Substitutions in a minibinder against an Activator of Hsp90 ATPase homologue 1/2-like C-terminal domain-containing protein

The starting design was a 66-residue minibinder that laid an N-terminal loop and two helices against its target, an Activator of Hsp90 ATPase homologue 1/2-like C-terminal domain-containing protein.

Target sequence: MSLPAADIQSYTLSLTRDFNAPREKVFQAWTDPEILMKWFGPKGVTTESAQIDLKVGGKYQYTLKLPDGQIATHQGEYREIDPPNKLVFTGILDGQGCEGSAGLYAETVITIEFEDMGSSTRLTLTHDFLPTEASKESHAFGWNGSFDCLAEVLA

Starting design: DFLFGYKYKNRKEAYRDLYELAEFLRQLLEAIEANSGDPELVERLMKDAAMTMKDMEAIIKMLENQ

Backbone model:
Amino acid sequence: MSLPAADIQSYTLSLTRDFNAPREKVFQAWTDPEILMKWFGPKGVTTESAQIDLKVGGKYQYTLKLPDGQIATHQGEYREIDPPNKLVFTGILDGQGCEGSAGLYAETVITIEFEDMGSSTRLTLTHDFLPTEASKESHAFGWNGSFDCLAEVLA
Amino acid sequence: DFLFGYKYKNRKEAYRDLYELAEFLRQLLEAIEANSGDPELVERLMKDAAMTMKDMEAIIKMLENQ
Repeated sequence: MSLPAADIQSYTLSLTRDFNAPREKVFQAWTDPEILMKWFGPKGVTTESAQIDLKVGGKYQYTLKLPDGQIATHQGEYREIDPPNKLVFTGILDGQGCEGSAGLYAETVITIEFEDMGSSTRLTLTHDFLPTEASKESHAFGWNGSFDCLAEVLA
Repeated sequence: DFLFGYKYKNRKEAYRDLYELAEFLRQLLEAIEANSGDPELVERLMKDAAMTMKDMEAIIKMLENQ
């Protein structure tokens, strides 16, 4: 259950990025665990395993190796799946990050929309229910780094 | 999220984040009390509160090392 916006203040992050690949290929990179493992996370982060049950109510789990060697888990549940247009899923990052960094956050909601631009795709990511401005900034940093890696995989 | 190498610009930003997390936690506890008749919602909010407290602890530890 997402936090009610009227009762609890939260922040929303919105990012837009174009990828030089058709929507079906960009969508597949988010939904095929073998492809996702090649790109998820900014440089220095390795996805060690990925499990995806791609159905509404299905769960996913990525095991990440961070630059300092620590292990984090990104996991959640799919809420909407509209191939190749849209994904909505919850997200929890569980684990300890770099020394002096927090690794745990309350459950959030991530919405990804894939717009057909011909031979390319415009991806819009909306990340809801972030607890603080700094959390919004840190997620923007992490997502942009991941998108750089995704662009390389799709090239 | 402080994972992936994000760092506060200065100590003032870190203290501001602590204040925002404290307010978020206060709102979660208030929502827990207000929804005591819905065990599933209370369980979710308790998990969110616990995660918020762990984030606050991590920031405090970081500040102690400066």

In the binder's loop, Leu3 touched target Leu93, Phe4 lay against target Pro42, Val45, Leu64 and Gly142, and Tyr6 hydrogen-bonded to target Glu137. The first helix ran across target Ile8, Pro131 and Thr132, and the second met target Ala102, Tyr105 and Ala106. All structures and effects described here came from computation, not from experiment. Each step made its substitutions together in the template, the best design up to that point.

The first step combined F24A and D48E, and predicted affinity fell. Binder Phe24 had covered target Leu3, Ile8 and Pro131, while Asp48 had touched target Ala106. The variant could not be placed reliably, but alanine probably left that hydrophobic patch uncovered.

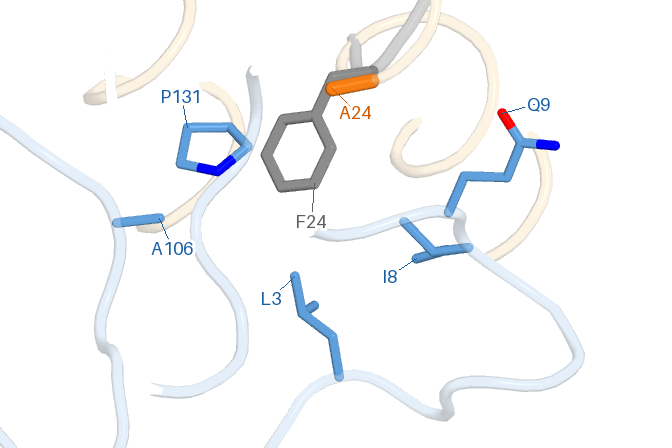
F24A is overlaid on the earlier pose near target Leu3, Ile8 and Pro131, with the old side chain gray, the new one orange and target residues blue. Here and below, any dashes link polar atoms that lie close in one sampled model; only those that persist from model to model count as bonds in the text.

With R44N and D55R, the modelled interaction became weaker. Binder Arg44 had formed a salt bridge with target Glu107, and Asp55 had rested against target Ala102. Asparagine cannot supply that charge pairing, although the lack of a dependable pose left the cause uncertain.

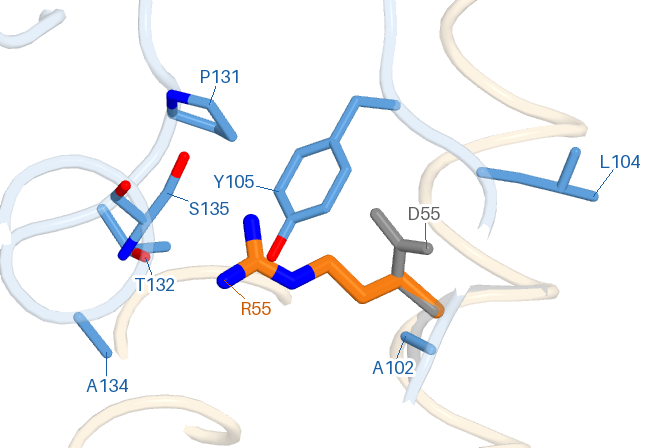
D55R is superimposed on the earlier pose beside target Ala102, Leu104 and Tyr105.

F4E and K9N gave a design less likely to bind, by the model. Binder Lys9 had only grazed target Glu137, whereas Phe4 had occupied a nonpolar site. The new placement was unresolved, but burying a carboxylate at that site would probably be costly.

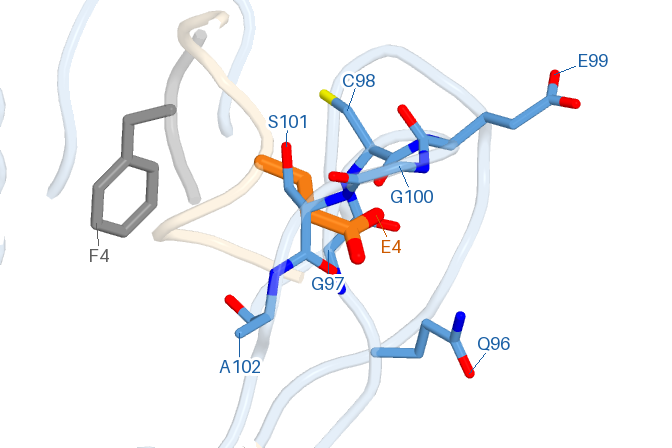
F4E is overlaid on the earlier pose, with target Gln96 through Ala102.

Next came L3F and E20Q, and predicted affinity rose sharply. Binder Phe3 kept the contact with target Leu93 and also reached Ser138, His139 and Gly142, suggesting that the ring filled space that leucine could not. Binder Gln20 gave up a hydrogen bond to target Tyr11 and gained one to Glu133, an acid that also paired with binder Arg16. Removing a negative charge there plausibly helped. This variant became the template.

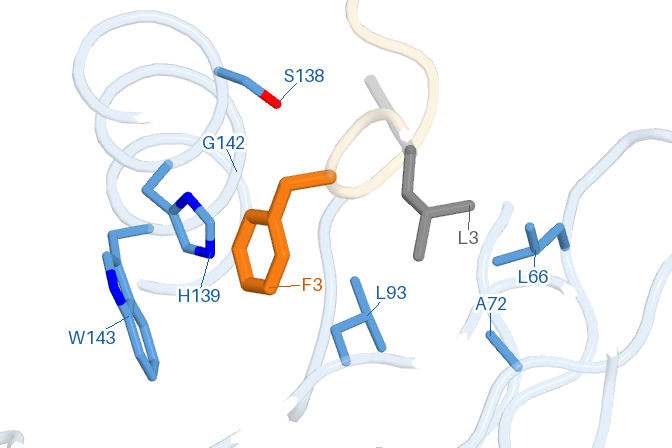
L3F is shown with target Leu93, Ser138, His139 and Gly142.

After F24Y and K54R, the design was expected to be a stronger binder. Binder Tyr24 stayed against target Ile8 and Pro131 and added a hydrogen bond to the Leu104 backbone. Binder Lys54 had lacked a steady partner, but arginine, with its multiple hydrogen donors, formed a salt bridge with target Asp94 and bonded to Ser101 and the Cys98 backbone. The pose shifted, and both substitutions were carried forward.

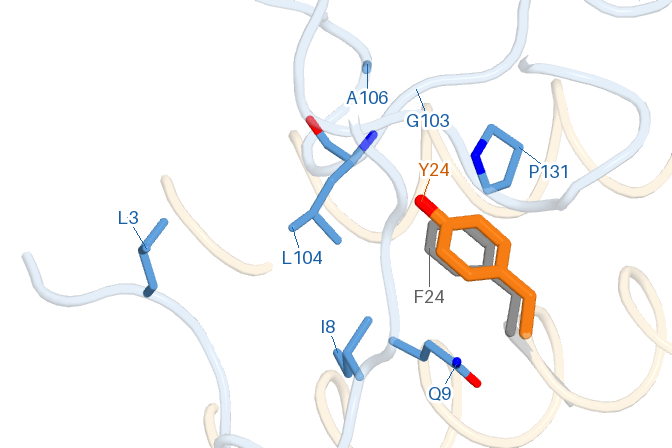
F24Y appears among target Ile8, Leu104 and Pro131.

Q20N, D38G and M51L made the modelled interaction much weaker, and the template stood. Binder Met51 had nestled among target Ile92, Ser101, Ala102 and Ala106, binder Gln20 had bonded to the target Glu133 backbone, and binder Asp38 had been peripheral. No trustworthy pose emerged, so a poor fit of branched leucine or the shorter reach of asparagine remained conjecture.

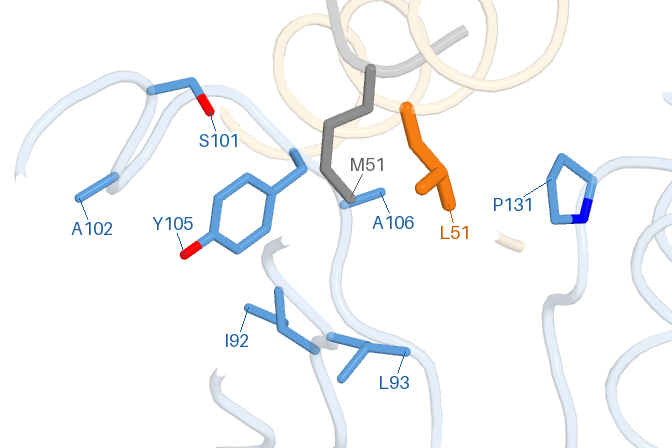
M51L is drawn with target Ile92, Ser101, Ala102 and Ala106.

The following step introduced F2N, A34K and D48N, and predicted affinity rose. Binder residue 2 moved from target Glu99 to Ser101 and Leu104 and hydrogen-bonded to Ser138. Binder residue 48 switched its backbone partner from target Tyr105 to Glu107, where a neutral amide may have suited better than an acid. Binder Lys34 found no lasting contact. As the pose shifted, binder Phe3 gained target Leu64, Leu66 and Ala72. All three substitutions entered the template.

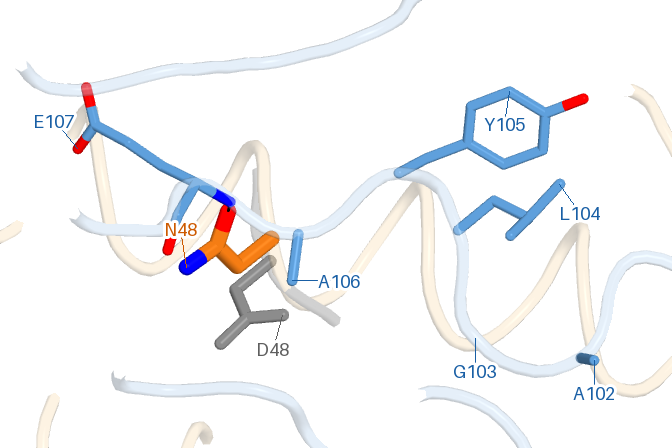
D48N is shown beside target Tyr105, Ala106 and Glu107.

D1Q, Y6V and M62I left the design far less likely to bind, by the model. Binder Tyr6 had bonded to target Glu137 and leaned on Ser138 and Phe141; valine, lacking both ring and hydroxyl, merely brushed Ser138. Binder residue 1 remained unengaged in the shifted pose, and a new contact between binder Ile62 and target Gly100 apparently did not compensate.

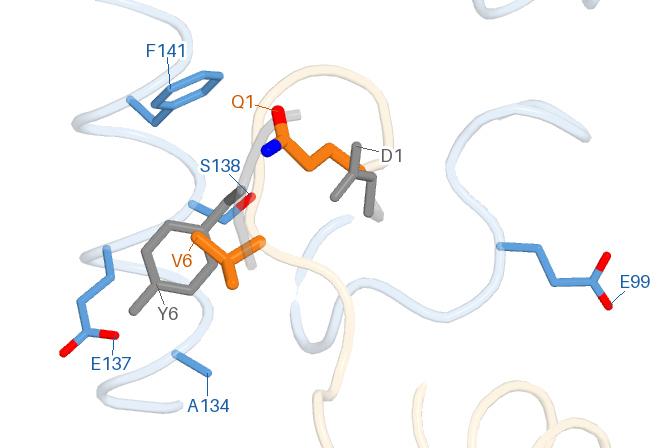
Y6V and D1Q appear with target Glu137, Ser138 and Phe141.

With P39R and D55S, predicted affinity was essentially unchanged. Binder residue 39 had no stable contact in either form, and residue 55 traded target Tyr105 for Gly100. A new salt bridge between binder Arg54 and target Glu99 brought no evident net benefit, and the template was retained.

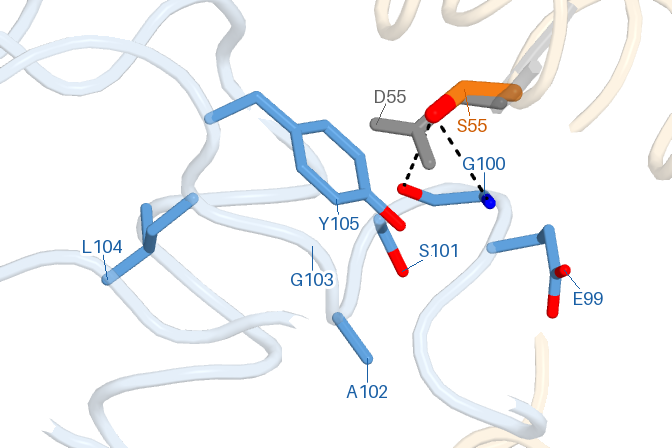
D55S is drawn beside target Glu99 through Tyr105.

N2D and Q20E produced a steep fall in predicted affinity. Binder Asp2 lost the hydrogen bond to target Ser138 and the contacts with Ser101 and Leu104. Binder Glu20 kept its hydrogen bonds but put a negative charge beside target Glu133. Both lost contact and repulsion may have contributed.

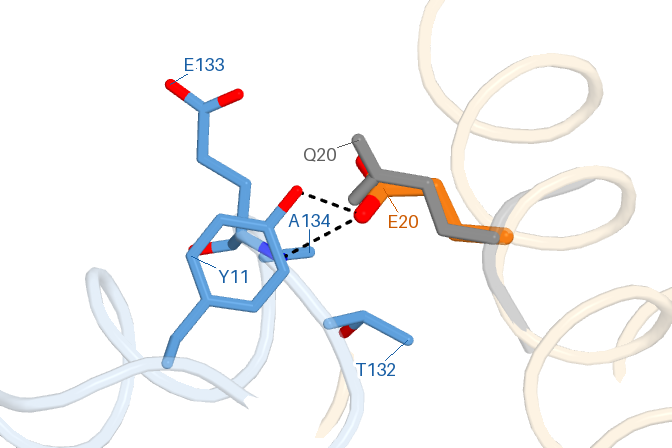
Q20E is shown with target Tyr11, Thr132 and Glu133.

The variant carrying Y6V, K47R and M62I was expected to be a much weaker binder. Binder Val6 touched only target Ala134, abandoning Glu137, Ser138 and Phe141. In an altered pose, binder residue 47 left target Ile92, and binder Ile62 again met target Gly100. Losing the tyrosine seemed the likeliest cause, though M62I accompanied it both times.

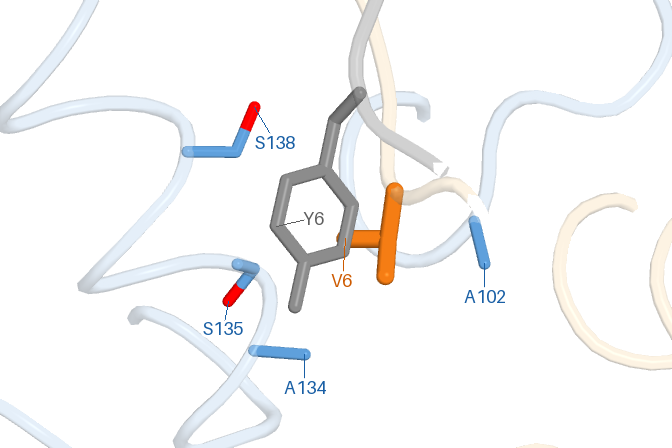
Y6V appears near target Ala134 and Ser138, with the old binder superimposed on the new pose.

Under K9E and A31I, the modelled interaction weakened greatly. Charge reversal at binder residue 9 removed a salt bridge with target Glu137, while binder Ile31 kept target Ile8 and added Asp7. The lost charge pair offered the simpler explanation.

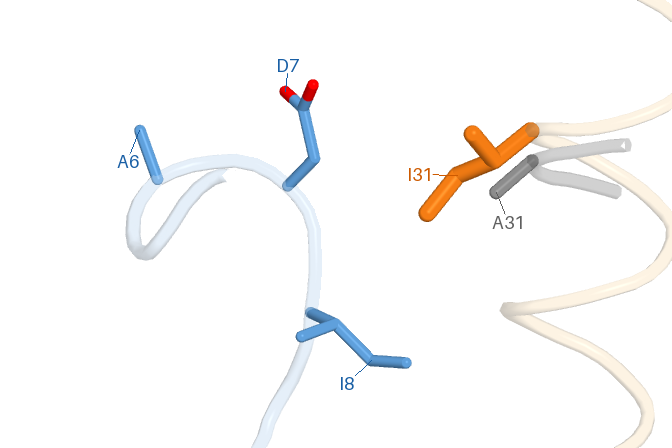
A31I is drawn next to target Ala6, Asp7 and Ile8.

F4I and Q27N lowered predicted affinity substantially. Binder Phe4 had contacted target Pro42, Leu104, Ser138, His139 and Gly142, and isoleucine held none of them, suggesting that hydrophobicity alone was insufficient. Binder Asn27 still touched target Ile8 but lost the glutamine's bond to the target Gln9 backbone.

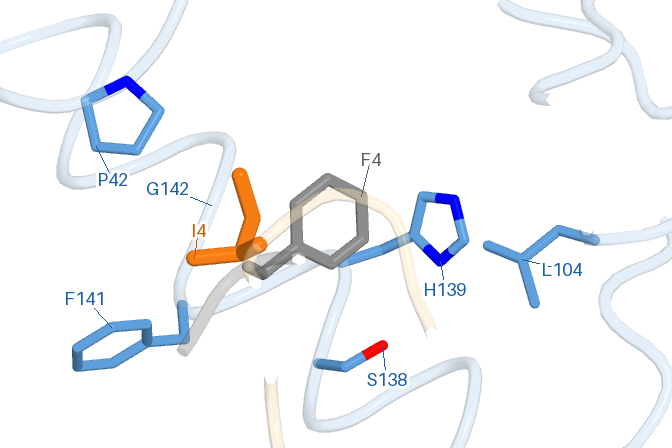
F4I is shown among target Pro42, Ser138, His139 and Gly142.

F4Q with I59A made binding far less likely, by the model. Binder Gln4 only skimmed target Pro67. Because binder Ile59 had made just a glancing contact with target Ser101, the missing ring probably mattered more.

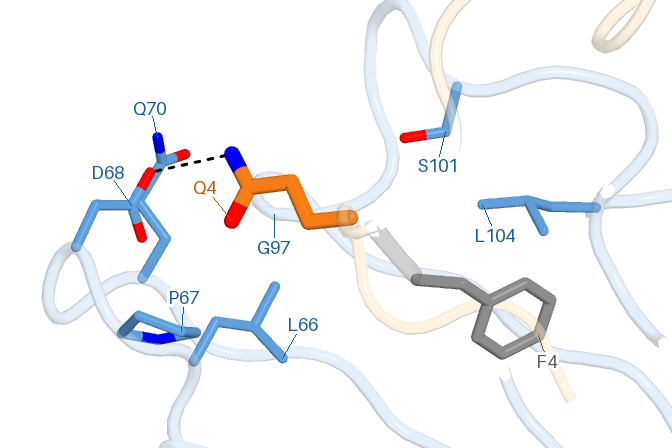
F4Q appears with target Leu66, Pro67 and Asp68.

When L21N and R44H were introduced, the modelled interaction became far weaker. Binder residue 21 loosened its contact with target Thr132, and residue 44 lost faint contacts with target Ser2 and Glu107. These small local changes did not fully explain the result, but the pose also moved, drawing binder Phe3 off target Leu66 and Ala72.

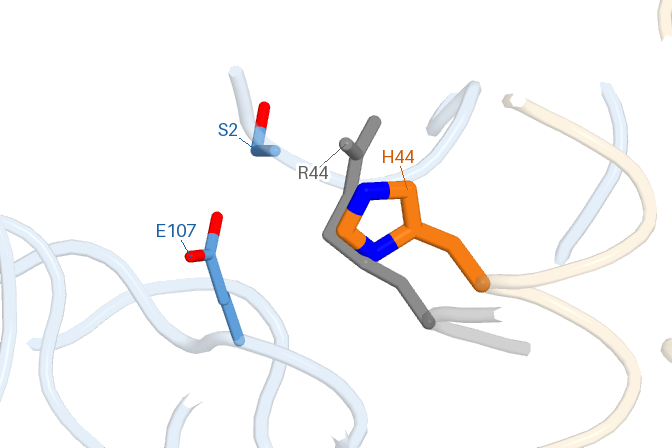
R44H is drawn with target Ser2 and Glu107.

N35Y and K47R raised predicted affinity. Binder Asn35 had had no regular partner, whereas tyrosine lay against target Pro4 and Asp7 and hydrogen-bonded to the latter. Binder Lys34 also gained a salt bridge to that aspartate. Binder Arg47 scarcely reached target Ile92, which lysine had contacted, so the tyrosine was the more plausible contributor, though it was not tested alone. Both substitutions were kept.

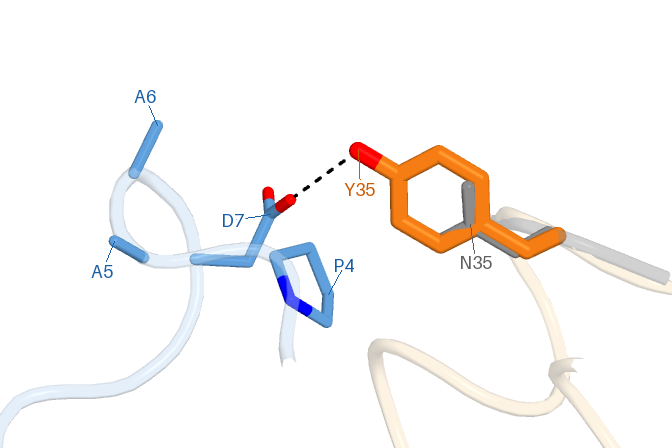
N35Y is shown beside target Pro4 and Asp7.

With N2K and D55L, the design was expected to be a weaker binder. Binder Asp55 had hydrogen-bonded to the backbone of target Gly100 and Leu104, which a leucine side chain cannot do, and only the Leu104 contact survived. Binder Lys2 touched target Phe141 and held Ser138 through a backbone bond. Neither substitution was adopted.

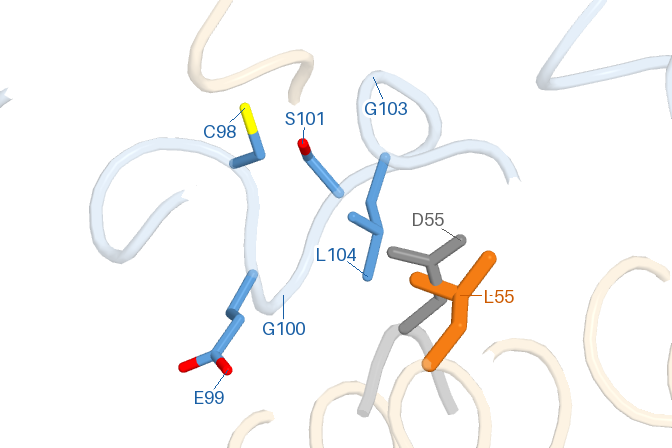
D55L appears with target Gly100, Gly103 and Leu104.

The best design overall therefore carried F2N, L3F, E20Q, F24Y, A34K, N35Y, K47R, D48N and K54R. Its interface was confidently modelled, and its predicted affinity was far above that of the start.

Final design: DNFFGYKYKNRKEAYRDLYQLAEYLRQLLEAIEKYSGDPELVERLMRNAAMTMRDMEAIIKMLENQ

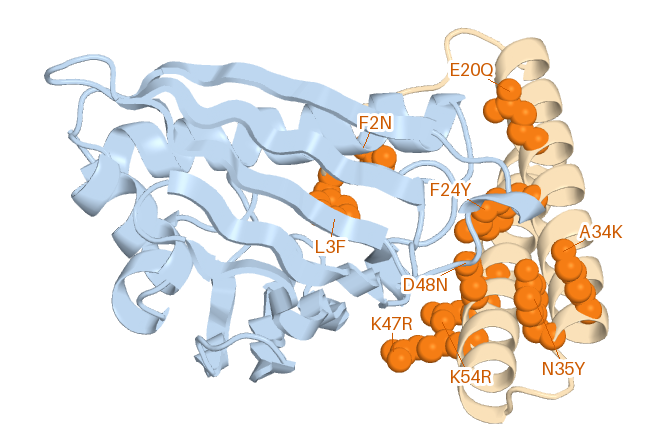
The whole final complex is shown with the target pale blue, the binder pale orange and side chains that differ from the start as orange spheres.

No substitution was tested alone, so the preferences at individual binder positions were inferred. The predictions favored an aromatic loop, with Phe3 against target Val45 and Leu66, and Phe4 and Tyr6 against the target helix around Ser138 and Phe141. On the binder's first helix, they favored neutral Gln20 near target Glu133, nonpolar Leu21 on target Thr132, an aromatic residue 24 over target Ile8 and Pro131, and Lys34 and Tyr35 beside target Asp7. On the second, they favored flexible Met51 and neutral Asn48 near target Ala106, Arg54 facing target Asp94 and Glu99, and a small polar residue at position 55. They disfavored removing the rings at binder positions 4, 6 and 24, shortening the glutamines at 20 and 27, and introducing acids near target Glu133 and Glu137.